# Reading the interface of a minibinder against a DUF1036 protein

The target is a DUF1036 domain-containing protein from Bacillales: MALSFRNDTPYTAYIALGFRDPNCSDGWSKAGWWTVEPGRETVVKSIDTRNLSFLYYAEDTSGVRWEGGYKTTVPQQKFDKCWIERCTPCREVGFIMERVSSNFSNYRINLRPPIR

The starting design is an 81-residue minibinder: DPPDASSPPDPFEESAEELEAMLRMAGIDVNDPDVQEGLRRMRAAGSELERVRAKYRVLKRQGKVGAWIERQYRRLERRLQ

Backbone model:
């Protein structure tokens, strides 16, 4: 049982994740970066995904972004922090919220090229 | 102005099933009878206040109540009661 990402683009993708984390003051953590080469899939968590809520942000080397409305700051280097923490030098990006139904103990996000 | 840093969902708004998923992510054995009893009480609660209290108890028994969770619980309990 796993949460995974597949890169369906011809470019290297970088992924940041947000998870519920009761040890963080606002109840959420953020971590990055998982790297997924073109055509490859990576498991980001080996867990039963039923009813899981999580956040993700992704970008590829061509400048495509998979982004949403949940904004926080992220550094360029590897990180593992609470969502509310700000950093410098950092940039602000928007995360997408995903909610996995009770039907899926495995869940995969496919990063696809944008529609032309 | 609307909040732009995004207000992540209040940890007390999630369902019993979402709490179970969060506990799994945190490495807690969700098959523990105490966890399952707490989740059952959340699902059977007849009011939002009962549900919030049941959730708080699960978190407390698992050692997952820090200062922020305690403050949010107290604020929510006052608002609901």

The site spans target strands carrying F19, R20, W28, K45, N51, L52 and R99, and loops carrying P22, S25 to G27, I47, D48 and R50. The binder meets it with its N-terminal loop, helix 1 and the region around the start of helix 4.

All structures and binding effects here are computed, not measured. Each step makes one substitution in the template, meaning the best design so far.

## Step 1: R51K

Binder R51, in helix 3, has no consistent contact with the target. With lysine there, predicted binding is essentially unchanged, and the template stays. Lysine keeps the charge and likewise stays off the interface. New contacts elsewhere, binder P11 with target G27 and binder I69 with target P22, bring no evident gain.

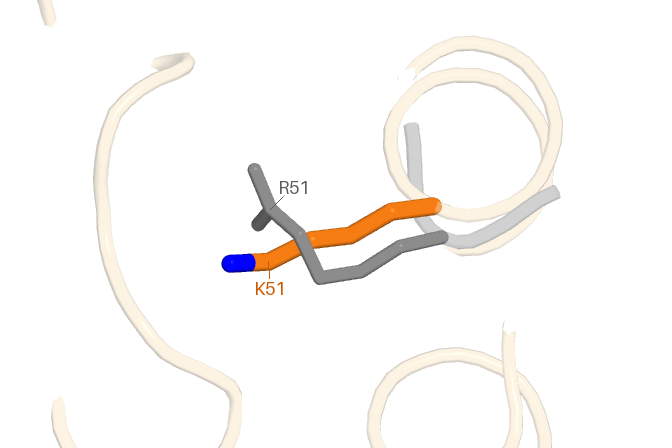
R51K, with no target residue close enough to draw; close-ups show the old side chain gray, the new one orange and target residues blue. These views use one predicted model apiece and draw its polar contacts as dashes; the discussion ignores those that don't recur across predictions.

## Step 2: M25A

Binder M25, in helix 1, lies against target F19, I47, L52 and K45. Alanine reduces predicted binding and is dropped. No reliable pose emerges, but a methyl group probably leaves this largely hydrophobic patch uncovered.

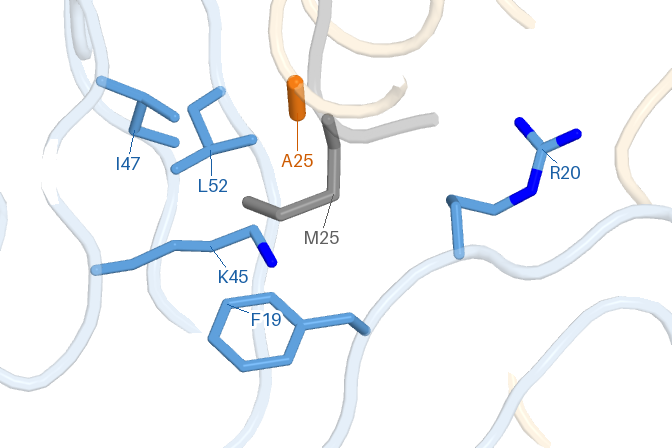
M25A with target F19, K45, I47 and L52.

## Step 3: K64R

Binder K64, in a loop, rests against target P22. Arginine leaves predicted binding about level, so lysine stays. The contact persists, presumably because either side chain can lay its aliphatic stem against the proline ring.

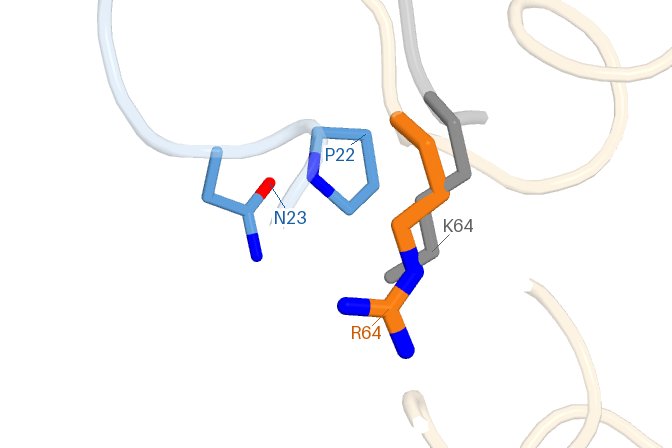
K64R beside target P22 and N23.

## Step 4: W68Y

In helix 4, binder W68 covers target S25 and D26. Tyrosine makes no real difference to predicted binding and is not adopted. It keeps both contacts and adds target G27, suggesting that either aromatic ring suits this loop.

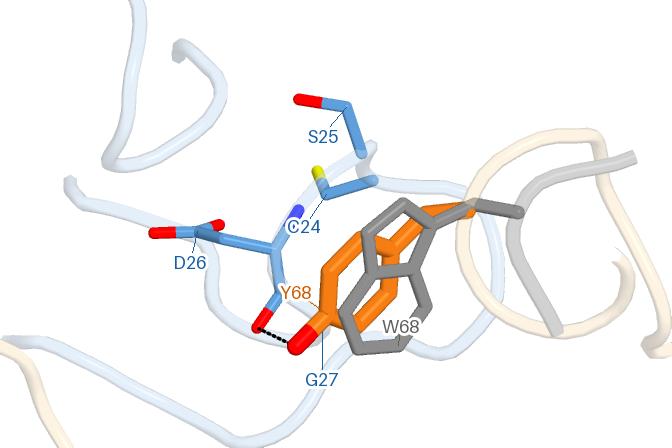
W68Y against the target loop from C24 to G27.

## Step 5: E18N

Binder E18, in helix 1, only grazes target N51, S53 and R99. Asparagine is predicted to destabilize the complex, so glutamate remains. The variant's placement is too uncertain to read. It may miss the negative charge near R99, and asparagine is also a poorer helix former.

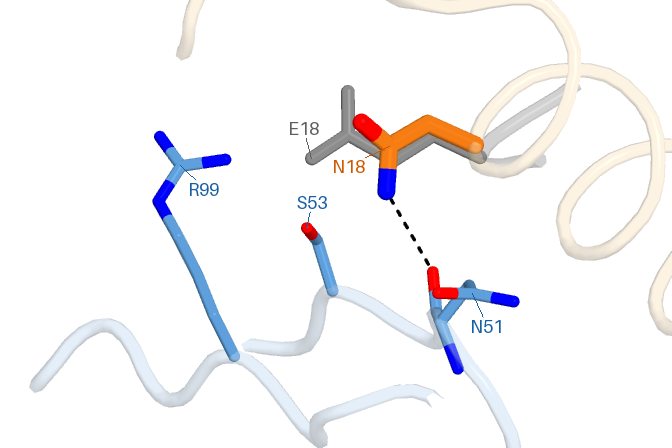
E18N near target N51, S53 and R99.

## Step 6: R24E

Binder R24, in helix 1, hydrogen-bonds to the backbone of target D48 and R50 and leans on D48. Predicted binding is about the same after the charge reversal, and the template keeps arginine. Glutamate holds no lasting contact, while binder P8 gains target D26 and binder P9 gains target L55 and Y70. Either these compensate or the hydrogen bonds contribute little.

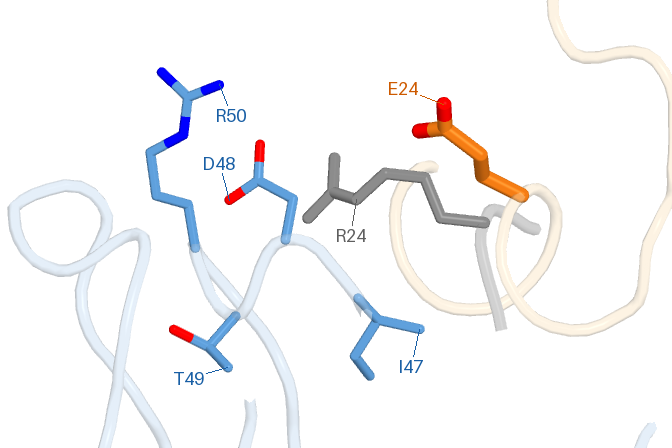
R24E beside target I47, D48, T49 and R50.

## Step 7: M25L

This substitution returns to the binder methionine lying on target F19, K45, I47 and L52. Leucine improves predicted binding, and M25L enters the template. It touches the same residues, so the likely gain is in fit: leucine offers similar hydrophobic bulk with less flexibility to lose on binding.

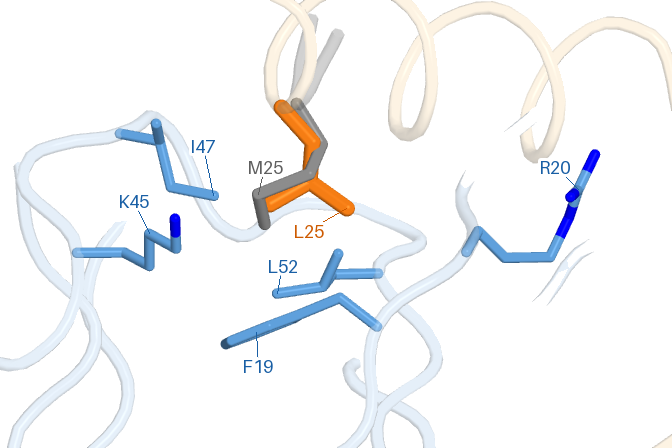
M25L with target F19, K45, I47 and L52.

## Step 8: K64S

Binder K64 contacts target P22. Shortening it to serine leaves predicted binding roughly unchanged, and the template stands. Serine just brushes target P22 and N23, binder W68 picks up P22, and binder P9 loses target W28. A long side chain seems optional here, perhaps because the tryptophan can cover the proline.

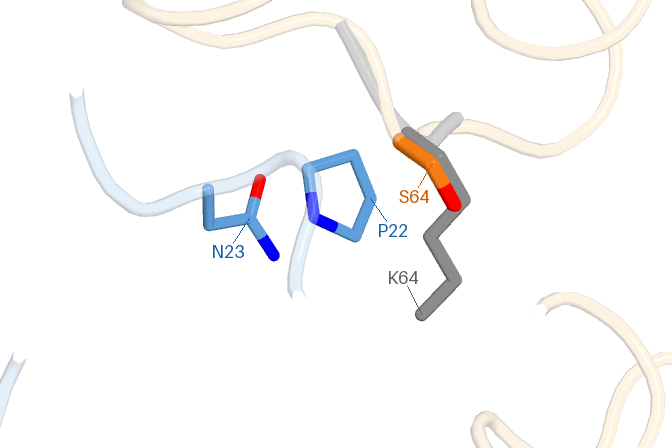
K64S beside target P22 and N23.

## Step 9: A21I

Binder A21, in helix 1, sits against target L52. Predicted binding is sharply reduced with isoleucine, which is discarded. No dependable pose is found. A plausible reading is that the helix lies too close to the target here to admit a bulky, beta-branched side chain.

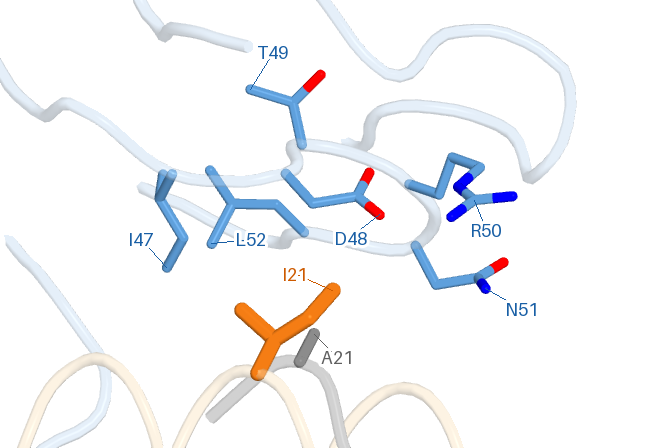
A21I facing the target stretch from I47 to L52.

## Step 10: L25Q

Binder L25 covers target F19, K45, I47 and L52. Glutamine reduces predicted binding, so leucine stays. The amide only skims those residues and target R20, and the pose moves: binder R24 lets go of target D48, and binder P8 and P9 rearrange their contacts. A polar tip probably suits this greasy patch poorly.

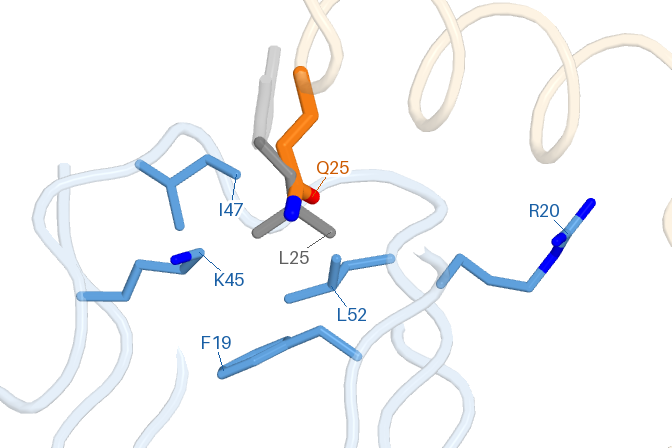
L25Q with target F19, K45, I47 and L52.

## Step 11: V52L

Binder V52, in helix 3, makes no regular contact with the target. Leucine is predicted to stabilize the complex, and V52L joins M25L in the template. It stays off the target too, so contacts do not explain the gain. Better helix propensity or internal packing might.

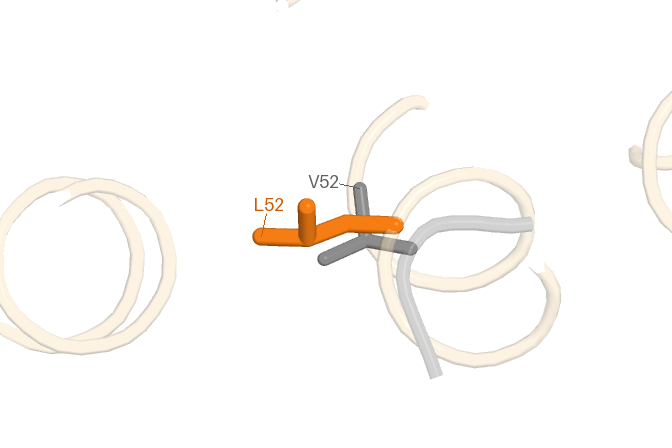
V52L, with no target residue within drawing range.

## Step 12: P11N

Binder P11, in the N-terminal loop, lies against target R20. With asparagine, predicted binding is reduced, and proline is retained. The R20 contact becomes marginal, and binder A21 loses target L52. Proline's rigid ring may hold the loop in a shape that seats helix 1.

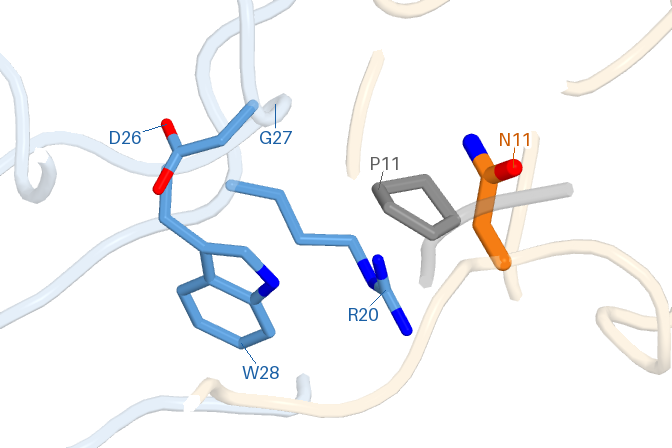
P11N near target R20, D26, G27 and W28.

## Step 13: I69F

Binder I69, in helix 4, has no persistent target contact in the template. Phenylalanine improves predicted binding and is carried forward with M25L and V52L. The ring makes no stable target contact either, so any explanation is tentative; it may firm up the binder's own packing.

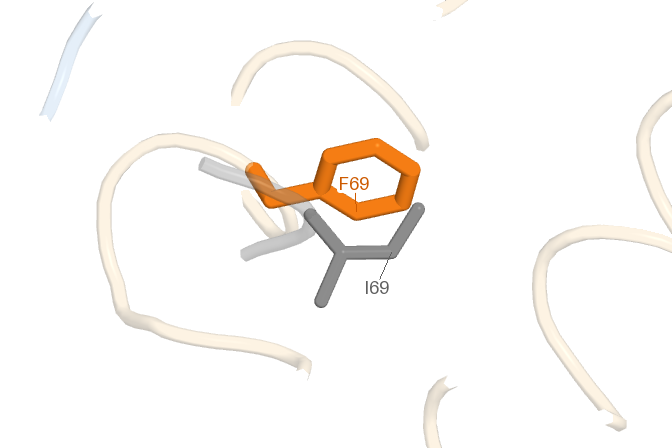
I69F, with no target residue near enough to show.

## Step 14: M22Y

Binder M22, in helix 1, nestles against target R20 and P22. Tyrosine is predicted to destabilize the complex greatly and is left out. It touches both residues, but binder L25 loses target L52 and binder P9 trades target W28 for Y70, while binder A21 gains target N51. The stiff ring probably displaces neighboring contacts that flexible methionine accommodates.

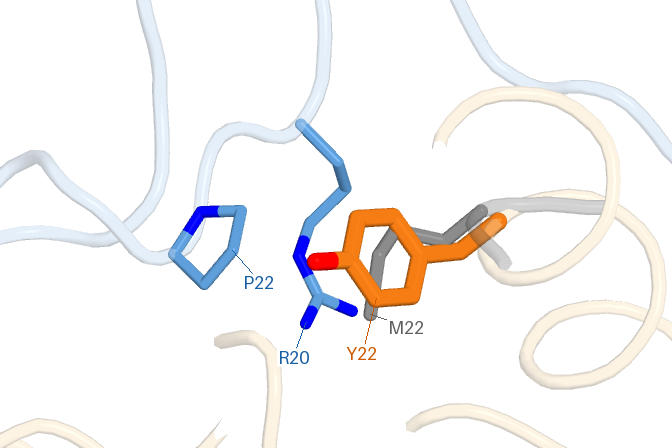
M22Y against target R20 and P22.

## Step 15: P11L

Binder P11 rests on target R20. Leucine brings a large reduction in predicted binding, so the template is unaltered. It still touches R20 and adds target G27, so lost contacts are not the explanation. Together with P11N, this points toward a need for proline's backbone constraint or compact shape.

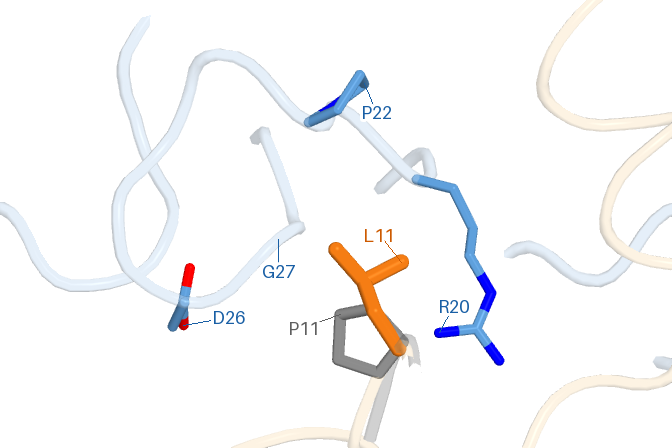
P11L near target R20, P22, D26 and G27.

## Step 16: L25I

Binder L25 meets target F19, K45, I47 and L52. Its isomer isoleucine reduces predicted binding and is not kept. The contacted residues are identical, so shape is the likely issue: branching next to the backbone moves the bulk and suits a helix less well.

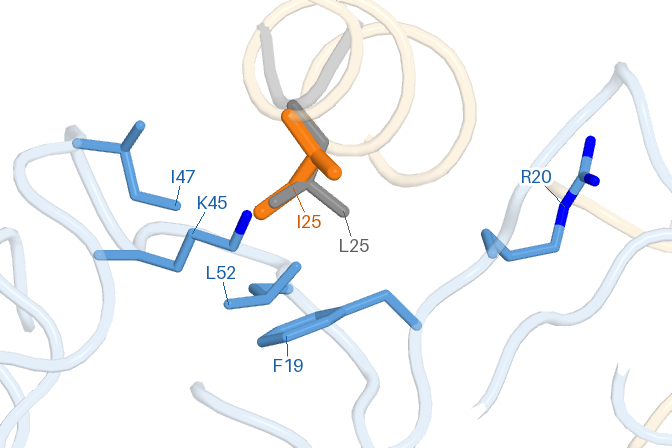
L25I with target F19, K45, I47 and L52.

## Step 17: E14V

Binder E14, just ahead of helix 1, lies along target R20 and forms a salt bridge with it. Predicted binding is much reduced with valine, and glutamate stays. Valine touches R20 but cannot pair with its charge, which probably accounts for much of the loss. Binder P11 also slips from R20 to target G27.

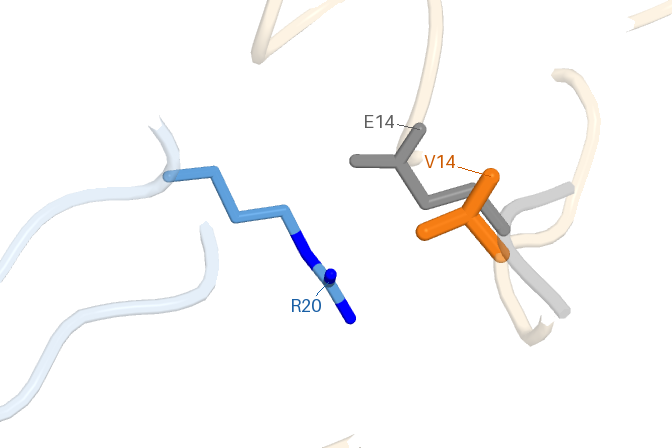
E14V beside target R20.

## Step 18: L25H

Histidine replaces the binder leucine spanning target F19, K45, I47 and L52. The complex is predicted to be strongly destabilized, and leucine remains. Histidine reaches F19 and K45 but misses I47 and L52, and binder A21 shifts from target L52 to N51. A flat, polar ring appears to match this patch in neither shape nor chemistry.

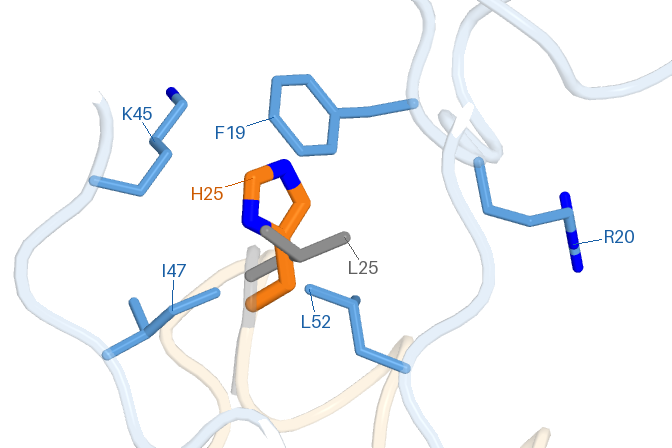
L25H with target F19, K45, I47 and L52.

## Step 19: M22S

Binder M22 contacts target R20 and P22. Serine reduces predicted binding markedly, so the template keeps methionine. Serine touches only R20. Binder P11 loses R20, binder R24 loses its hydrogen bond to target R50, and binder P8 and P9 shift contacts. Taken with M22Y, this suggests a space that needs nonpolar length without a bulky ring.

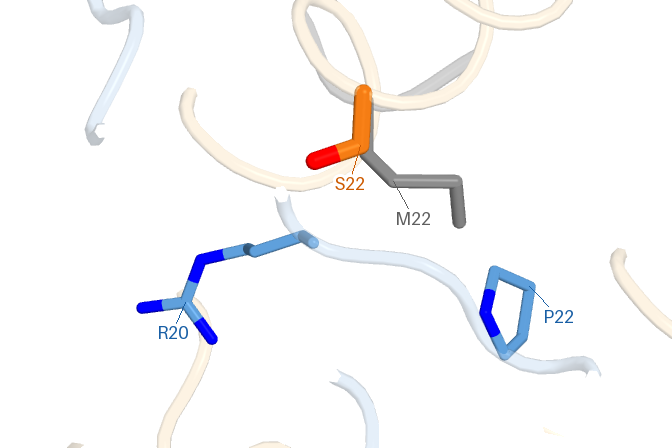
M22S beside target R20 and P22.

## The final design

The best design carries M25L, V52L and I69F, and its predicted binding is greatly improved over the start: DPPDASSPPDPFEESAEELEAMLRLAGIDVNDPDVQEGLRRMRAAGSELERLRAKYRVLKRQGKVGAWFERQYRRLERRLQ

Its interface is modelled with confidence, and of the substituted residues only L25 touches the target.

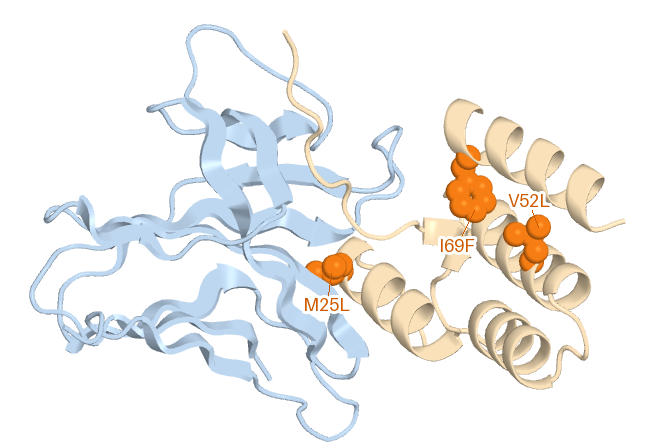
The final complex, with the target pale blue, the binder pale orange and side chains that differ from the start as orange spheres.

## What the target wants from a binder

The predictions favor a closely fitted helix 1. Leucine at binder position 25 best suits target F19, K45, I47 and L52, ahead of methionine; avoid tiny, polar or beta-branched replacements. Keep binder A21 small against target L52, and keep the flexible, nonpolar M22 against target R20 and P22.

Around target R20, they also favor binder P11 and the salt bridge from binder E14. Binder E18 is worth keeping too, and pairs with target R99 in the final model. Binder P8 and P9 lie on target W28, with P9 also hydrogen-bonding to it through the backbone, though neither was varied.

Binder positions 24, 51, 64 and 68 tolerate the substitutions tried, with only an aromatic tested at 68. Away from the interface, the predictions favor leucine at binder position 52 and phenylalanine at 69, possibly because they support the fold that presents the binding surface.